The binder covered a surface of helices, strands and loops on a nuclear transport factor 2 family protein from Rhizobium leguminosarum, where aromatic and aliphatic side chains lay among charged and polar ones. Nothing was assayed; all structures and effects on binding were computed.

Target sequence: MQSSAAAILERWSEAERRGSALDLLEVLADQFVGVGPVGFVLSRETWVARFADGWAYESLVLDDVTFRGAGDWRIGVGTVSQEGVFQGRRTEGRFRATFVLDIGHGKVVAIQFTPIAEPPKTVKT

Starting nanobody (VHH) sequence: QVQLQESGGGLVQPGGSLRLSCAASGSISGYLQLGWYRQPPGKQREWVATINKEGELNYADSVKGRFAISRDNAKNTVYLQMNDLKPEDTAVYYCNAATFYFESWGQGTQVTVSS

Structure prediction before any mutation:
């Protein structure tokens, strides 16, 4: 059960890293809903359209993902670290991510990102 | 980097109209949401109106039926048409543009509704 959930998330993260609308449409459920770190609620179509709208990842890493749930549904919780570019502006962030997974159909049903507060970076002498 | 500049504010009598413009230094077609906020004297900034990427319009209850948000992607400009203005509409009005990961704010334009 846990390996099926992990496989779905790997397909999702590969599709994100590639910016592949086709791969995302295959792994996102028809009723998919996503909530970004600024708080916007995105449909499946708007989520996929981010790449055509100018978003490009330089990196996307999932860490410390744990799963819970029963039957055909799982909730994944982990850390998403990203670096990307939008219209020439580079940005980066670390987010606590919640994933709702339908392992019976092999789909991501929902994603929520929450920013993780970072301590100030220390300058070395 | 997108910079936002509001214009069209001013002094107007109650019942009057103003049209605010927000010129972006870059493309607005890739943003998830564009909007107007205002900060009345001595109060916190509050939401006024938004238009999302899908074209859905949303308004604060206090302005419904009186204000209209629109955009012109070719001119990279967002508008707020304000009709039937009231003294409580007095505020600095700010343009906002948001992506999935970040948002940008303008410097603001003053609207004063007074007899």
């Amino acid at each position: 059960m846990q390996s099926s959930a992990a496989a779905i998330l790997e397909r999702w993260s590969e599709a994100e890293r590639r910016g592949s609308a086709l791969d995302l449409l295959e792994v996102l459920a028809d009723q998919f809903v996503g909530v970004g770190p600024v708080g916007f609620v995105l449909s499946r179509e708007t989520w996929v359209a981010r790449f055509a709208d100018g978003w490009a990842y330089e990196s996307l890493v999932l860490d410390d993902v744990t799963f819970r749930g029963a039957g055909d549904w799982r909730i994944g919780v982990g850390t998403v670290s990203q670096e990307g570019v939008f219209q020439g502006r580079r940005t980066e962030g670390r987010f606590r991510a919640t994933f709702v997974l339908d392992i019976g159909h092999g789909k991501v049903v929902a994603i929520q990102f929450t920013p993780i507060a970072e301590p100030p970076k220390t300058v070395k002498t | 980097q997108v910079q936002l500049q509001e214009s069209g504010g001013g002094l107007v009598q109650p019942g009057g109209s103003l049209r605010l413009s927000c010129a972006a230094s870059g493309s607005i077609s890739g943003y998830l949401q564009l909007g107007w906020y205002r900060q009345p004297p001595g109060k916190q900034r509050e939401w006024v109106a938004t238009i999302n990427k899908e074209g859905e319009l949303n308004y604060a209850d206090s302005v419904k039926g009186r204000f209209a948000i629109s955009r012109d992607n070719a001119k990279n400009t967002v508008y707020l048409q304000m009709n039937d203005l009231k003294p409580e509409d007095t505020a600095v009005y700010y343009c906002n543009a948001a992506t999935f990961y970040f948002e940008s704010w303008g410097q603001g334009t003053q609207v004063t509704v007074s007899s």

Residues were numbered sequentially along each chain, not by an antibody scheme. In the starting design, the first running best, CDR1 lay against target F40, L42, F86 and Q87, while CDR2 met target S43, T46 and D53. CDR3 spread the aromatic run F100, Y101 and F102 across the site.

As a variant of the running best, Y31V in CDR1 was predicted to be an about equally effective binder. The tyrosine had rested against target F86, whereas the smaller valine found no stable partner, suggesting that this ring contact was dispensable. The starting design was retained.

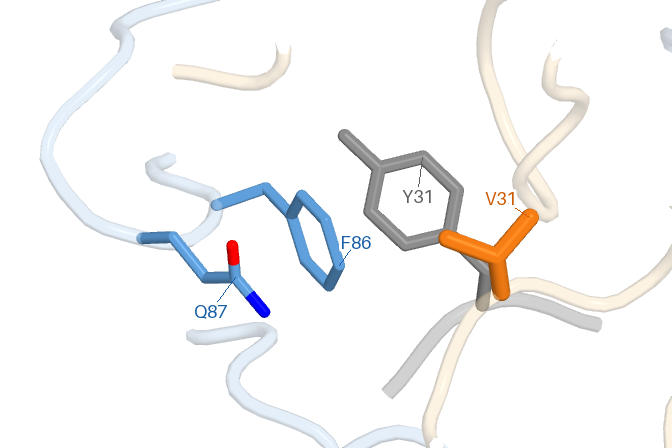
Y31V is shown near target F86 and Q87, with the old side chain gray, the new one orange and target residues blue. These views use one predicted model apiece and draw its polar contacts as dashes; a bond that most other predictions lack is treated as absent in the text.

The predicted outcome of L32G in CDR1 was a loss of binding. Leucine had covered target F40 and L42, and with glycine the binder could not be placed reliably. Removing a hydrophobic side chain and loosening the backbone may both have contributed. L32 was kept.

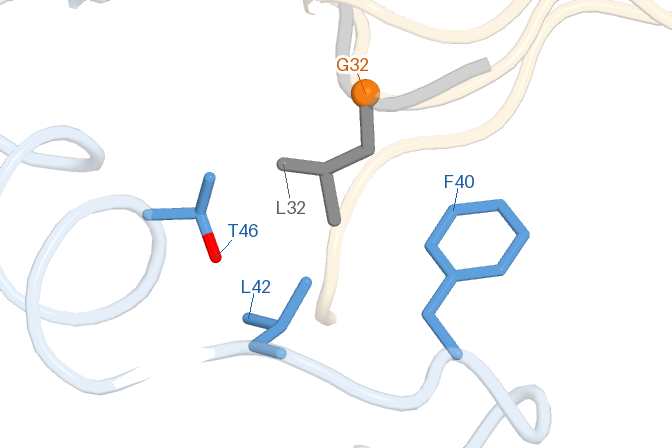
L32G is shown with target F40, L42 and T46.

Modelled binding under F100R in CDR3 was severely impaired. Phenylalanine had nestled among target G36, P37, L42, W47, R50 and F113; the arginine candidate had no dependable binding geometry and was dropped. A positive charge was probably ill suited to this largely nonpolar pocket beside target R50.

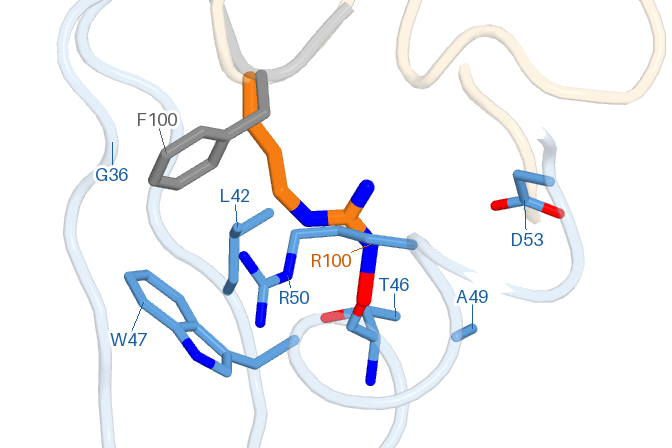
F100R is shown with target G36, L42, W47 and R50.

Judged by the prediction, Y31K was a loss for binding. Tyrosine had touched target F86, but no trustworthy arrangement emerged with lysine. Because valine had been tolerated, the charge or length of lysine seemed a likelier cause than the missing ring. Y31 stayed.

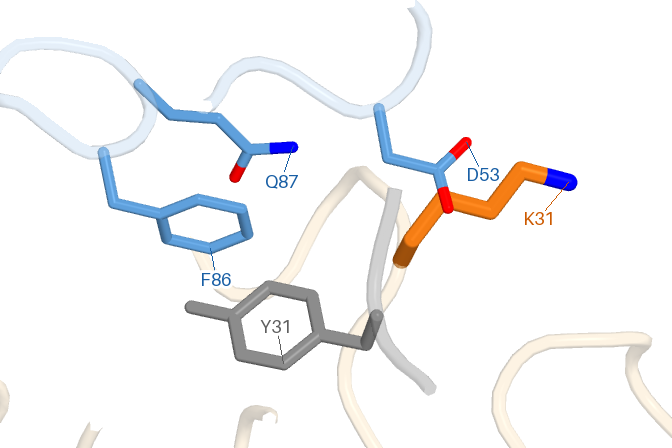
Y31K is shown with target D53, F86 and Q87.

The next candidate carried K53R in CDR2. It was predicted to help binding and became the running best. Arginine kept the salt bridge to target D53, though not the lysine's packing against it, and binder Y101 gained contact with target F113. The broad guanidinium group may have paired more favorably with the carboxylate.

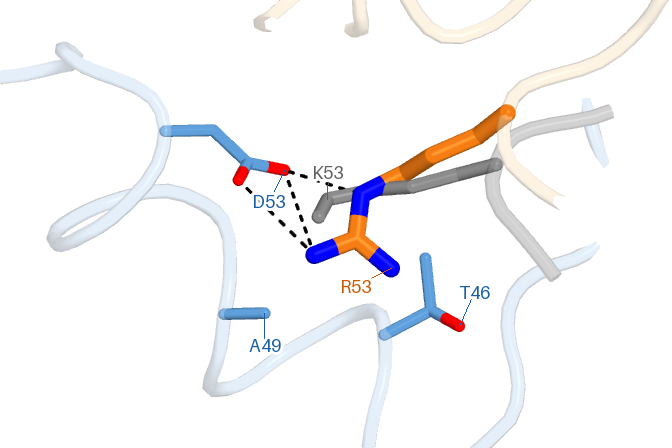
K53R is shown with target T46, A49 and D53.

As a variant of the new running best, G30S in CDR1 was a weaker predicted binder and was set aside. Glycine had only grazed target D53, F86 and Q87. Serine lay against D53 and F86 and hydrogen-bonded to the D53 backbone. Binder Y101 gained hydrogen bonds to target R50 and W55 but left F113, so the added polar contacts may not have repaid the lost packing.

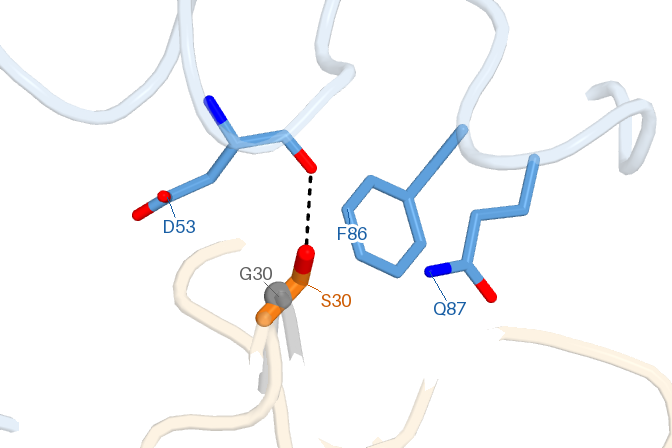
G30S is shown with target D53, F86 and Q87.

The computed outcome of combining L32M, T99V and Y101Q was a loss of binding. M32 and V99 preserved the contacts with target F40 and F86, respectively. Y101 had fitted among target P37, W55, Y57, Q82, F95 and F113, hydrogen-bonding to Y57, whereas glutamine reached only W55. Losing the ring was a plausible cause, although the changes were not separated. None was kept.

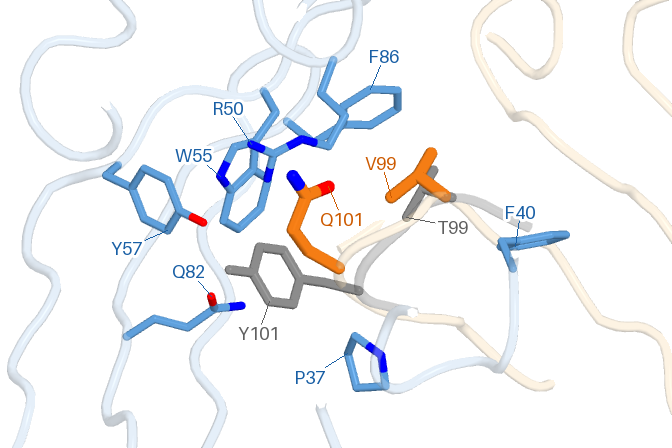
Y101Q and T99V are shown with target P37, W55, Y57, Q82 and F86.

Predicted binding under G30L, F100Y and F102T together was impaired. L30 leaned on target F86 and Q87. Y100 kept target L42 and R50 and hydrogen-bonded to D53, but gave up G36, P37, W47 and F113, while T102 held target T91 without F86. Binder Y31 also lost target F86, and Y101 its packing against target Y57. No single change could be blamed, and all were discarded.

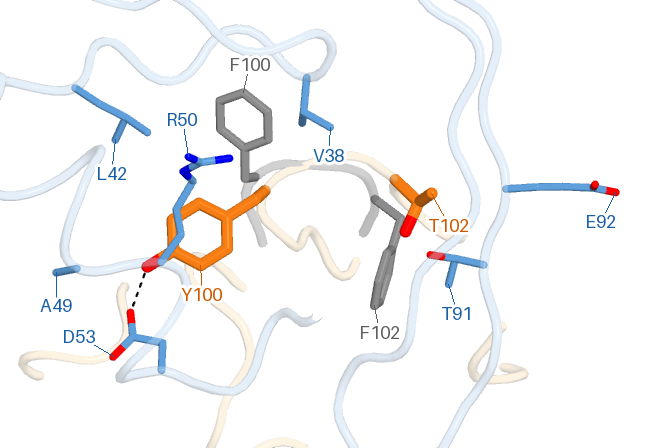
F100Y and F102T are shown with target L42, R50, D53 and T91.

On the computed evidence, G30R was a loss for binding. Where glycine had made only glancing contact, arginine formed a salt bridge with target D53. Binder Y101 gained hydrogen bonds to target R50 and W55 but lost packing against Y57, F95 and F113. As with serine, a local gain apparently came at the expense of the CDR3 fit. G30 remained.

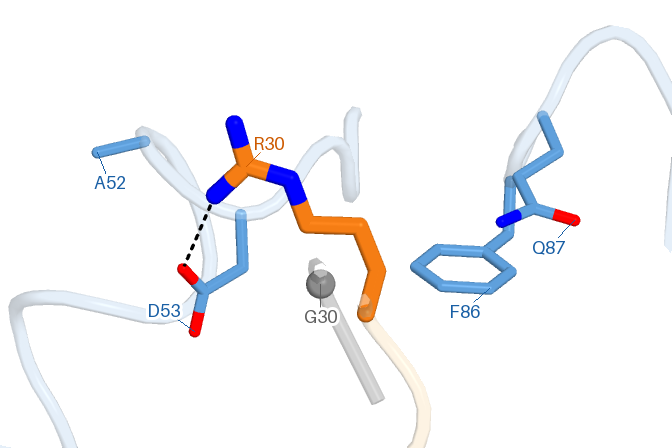
G30R is shown with target A52, D53, F86 and Q87.

Another candidate carried R53N. It was predicted to hurt binding. The short, neutral asparagine scarcely reached target D53, and the salt bridge disappeared. Together with the lysine comparison, this pointed to a preference for a long, positively charged side chain, and arginine was kept.

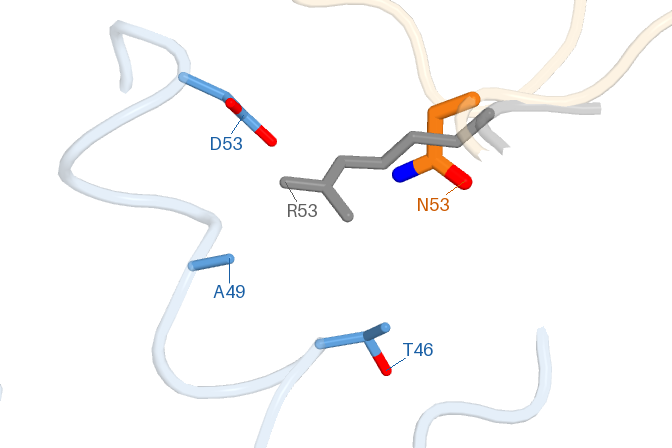
R53N is shown with target T46, A49 and D53.

As a variant of the running best, F100Y alone was a weaker modelled binder and was not adopted. Tyrosine retained target L42 and R50 but lost G36, P37, W47 and F113, and binder Y101 also parted from F113. The pocket probably could not accommodate a hydroxyl at the tip of an already large ring.

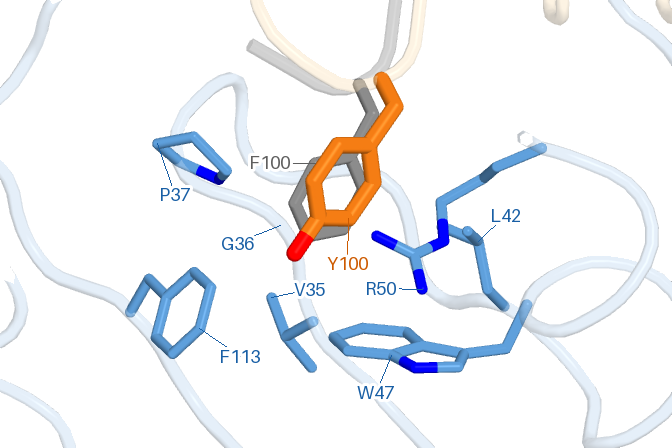
F100Y is shown with target G36, P37, L42, W47, R50 and F113.

The predicted outcome of combining G30S, Y31W and T99W was a gain in binding, and all three entered the running best. In CDR3, T99 had touched only target F86; tryptophan spanned R50, D53, W55 and F86 and hydrogen-bonded to D53. S30 again met target F86 and bonded to the D53 backbone, while W31 took over the tyrosine's contact with F86. The indole at 99, offering both a broad face and a hydrogen-bond donor, was a plausible contributor, but its effect was not isolated.

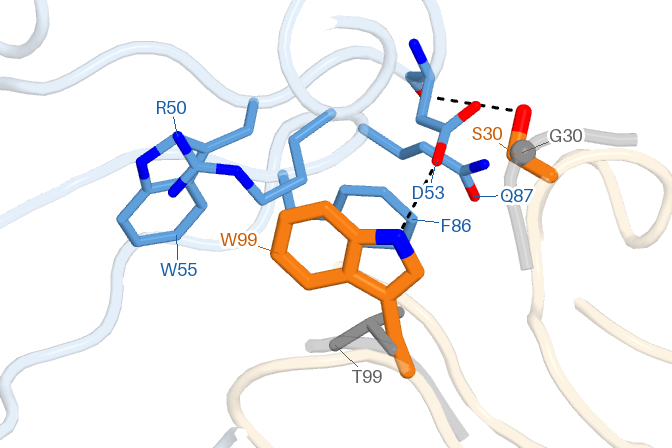
T99W and G30S are shown with target R50, D53, W55 and F86.

Computed binding under Y101S was impaired. Tyrosine had contacted target P37, W55, Q82, F95 and F113 and hydrogen-bonded to R50 and Y57. Serine touched only P37, and binder S30 lost target F86. A hydroxyl without the ring's reach and bulk appeared insufficient, so Y101 stayed.

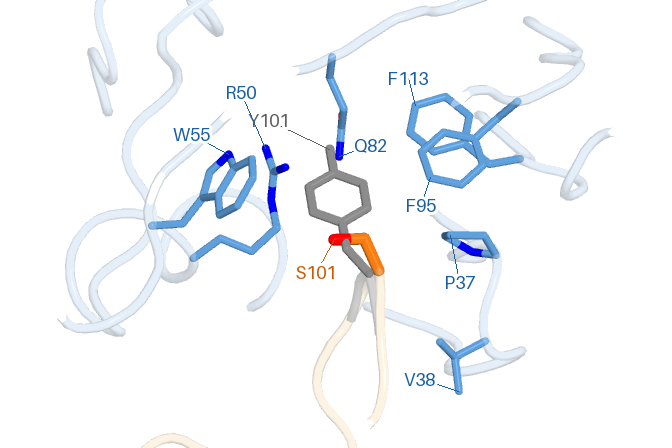
Y101S is shown with target P37, R50, W55, Q82, F95 and F113.

Judged by the prediction, F100T was a gain for binding, and it was carried forward. Threonine kept target L42 and R50 but relinquished V35, G36, W47 and F113. Binder S30 also lost target F86, and Y101 lost target F95. These contacts did not explain the gain. A compact residue might have eased crowding beside W99, but threonine was never tried without that neighbor.

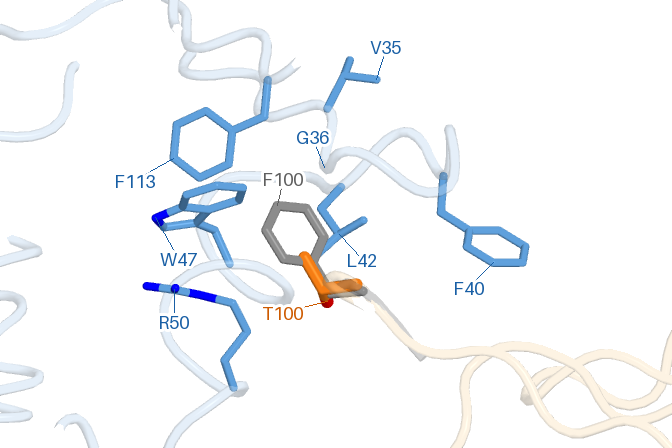
F100T is shown with target V35, G36, L42, W47, R50 and F113.

The following candidate carried L32I. It made no real difference to predicted binding. Isoleucine sat against target F40 as leucine had, consistent with a hydrophobic contact that tolerated either branching pattern. The running best was unchanged.

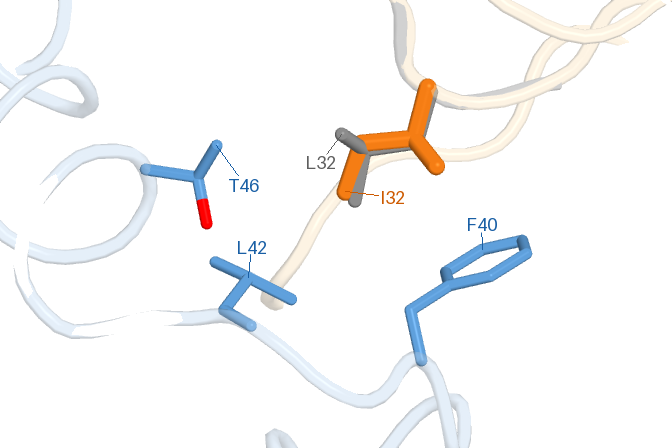
L32I is shown with target F40, L42 and T46.

As a variant of the running best, A98F in CDR3 was predicted to be a much weaker binder. Alanine had touched target F40, and phenylalanine added V38. Binder S30 regained target F86, and binder F102 and E103 engaged target R89, but W99 lost both its packing and its hydrogen bond with target D53. The bulky ring may have displaced the loop, at a cost the new contacts did not offset. A98 was kept.

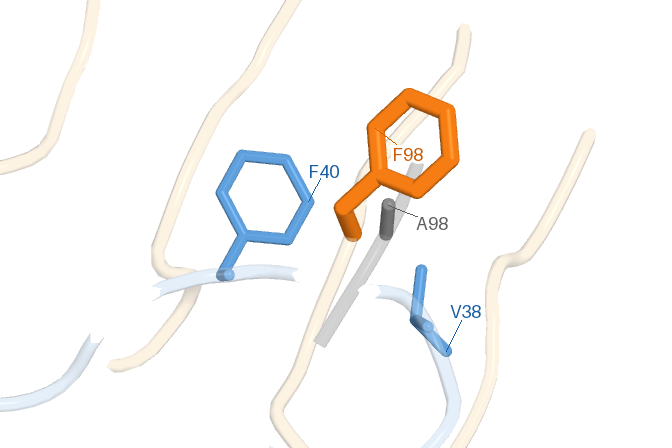
A98F is shown with target V38 and F40.

The modelled outcome of combining S30A, L32P and Y101I was a large loss of binding, and the candidate was rejected. Its position on the target was uncertain. The changes removed the serine hydroxyl near target D53, the leucine against F40, and the tyrosine that had bonded to R50 and Y57. Proline may also have distorted CDR1, but the individual effects were unresolved.

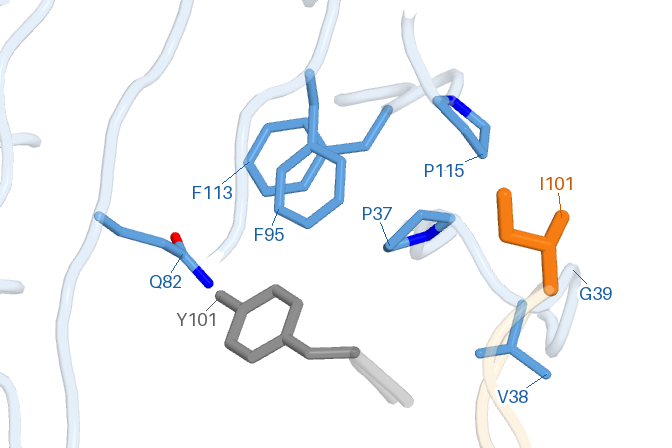
Y101I is shown laid onto the earlier design's pose, with target P37, Q82, F95 and F113.

The best design overall was the F100T candidate, which also carried G30S, Y31W, K53R and T99W. It was predicted to bind far better than the starting design, and its interface was modelled with confidence.

Final sequence: QVQLQESGGGLVQPGGSLRLSCAASGSISSWLQLGWYRQPPGKQREWVATINREGELNYADSVKGRFAISRDNAKNTVYLQMNDLKPEDTAVYYCNAAWTYFESWGQGTQVTVSS

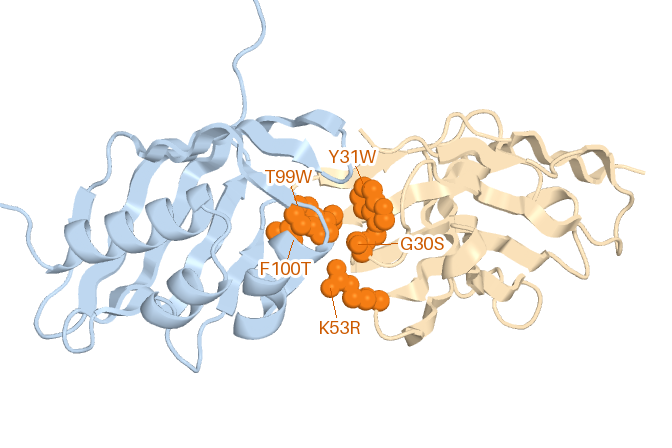
The final complex is shown with the target pale blue, the binder pale orange and the side chains that differ from the start as orange spheres.

Overall, the predictions favored an interface built around aromatic residues in CDR3: tyrosine at 101, lying against target P37, W55, Q82 and F113 and bonding to R50 and Y57, and tryptophan at 99, bridging target R50, D53, W55 and F86. Support for W99 came only in combination with S30 and W31. In that setting, the predictions preferred threonine to phenylalanine at 100 and a small residue at 98. Outside CDR3, they favored arginine at binder position 53 opposite target D53, and leucine or isoleucine at 32 against target F40.

They disfavored lysine at 31, glycine at 32, asparagine at 53, a bulky ring at 98, arginine or tyrosine at 100, loss of the ring at 101, and serine or arginine introduced alone at 30. Additional contacts were no guarantee of better predicted binding, particularly when they disturbed the fit of binder W99 or Y101.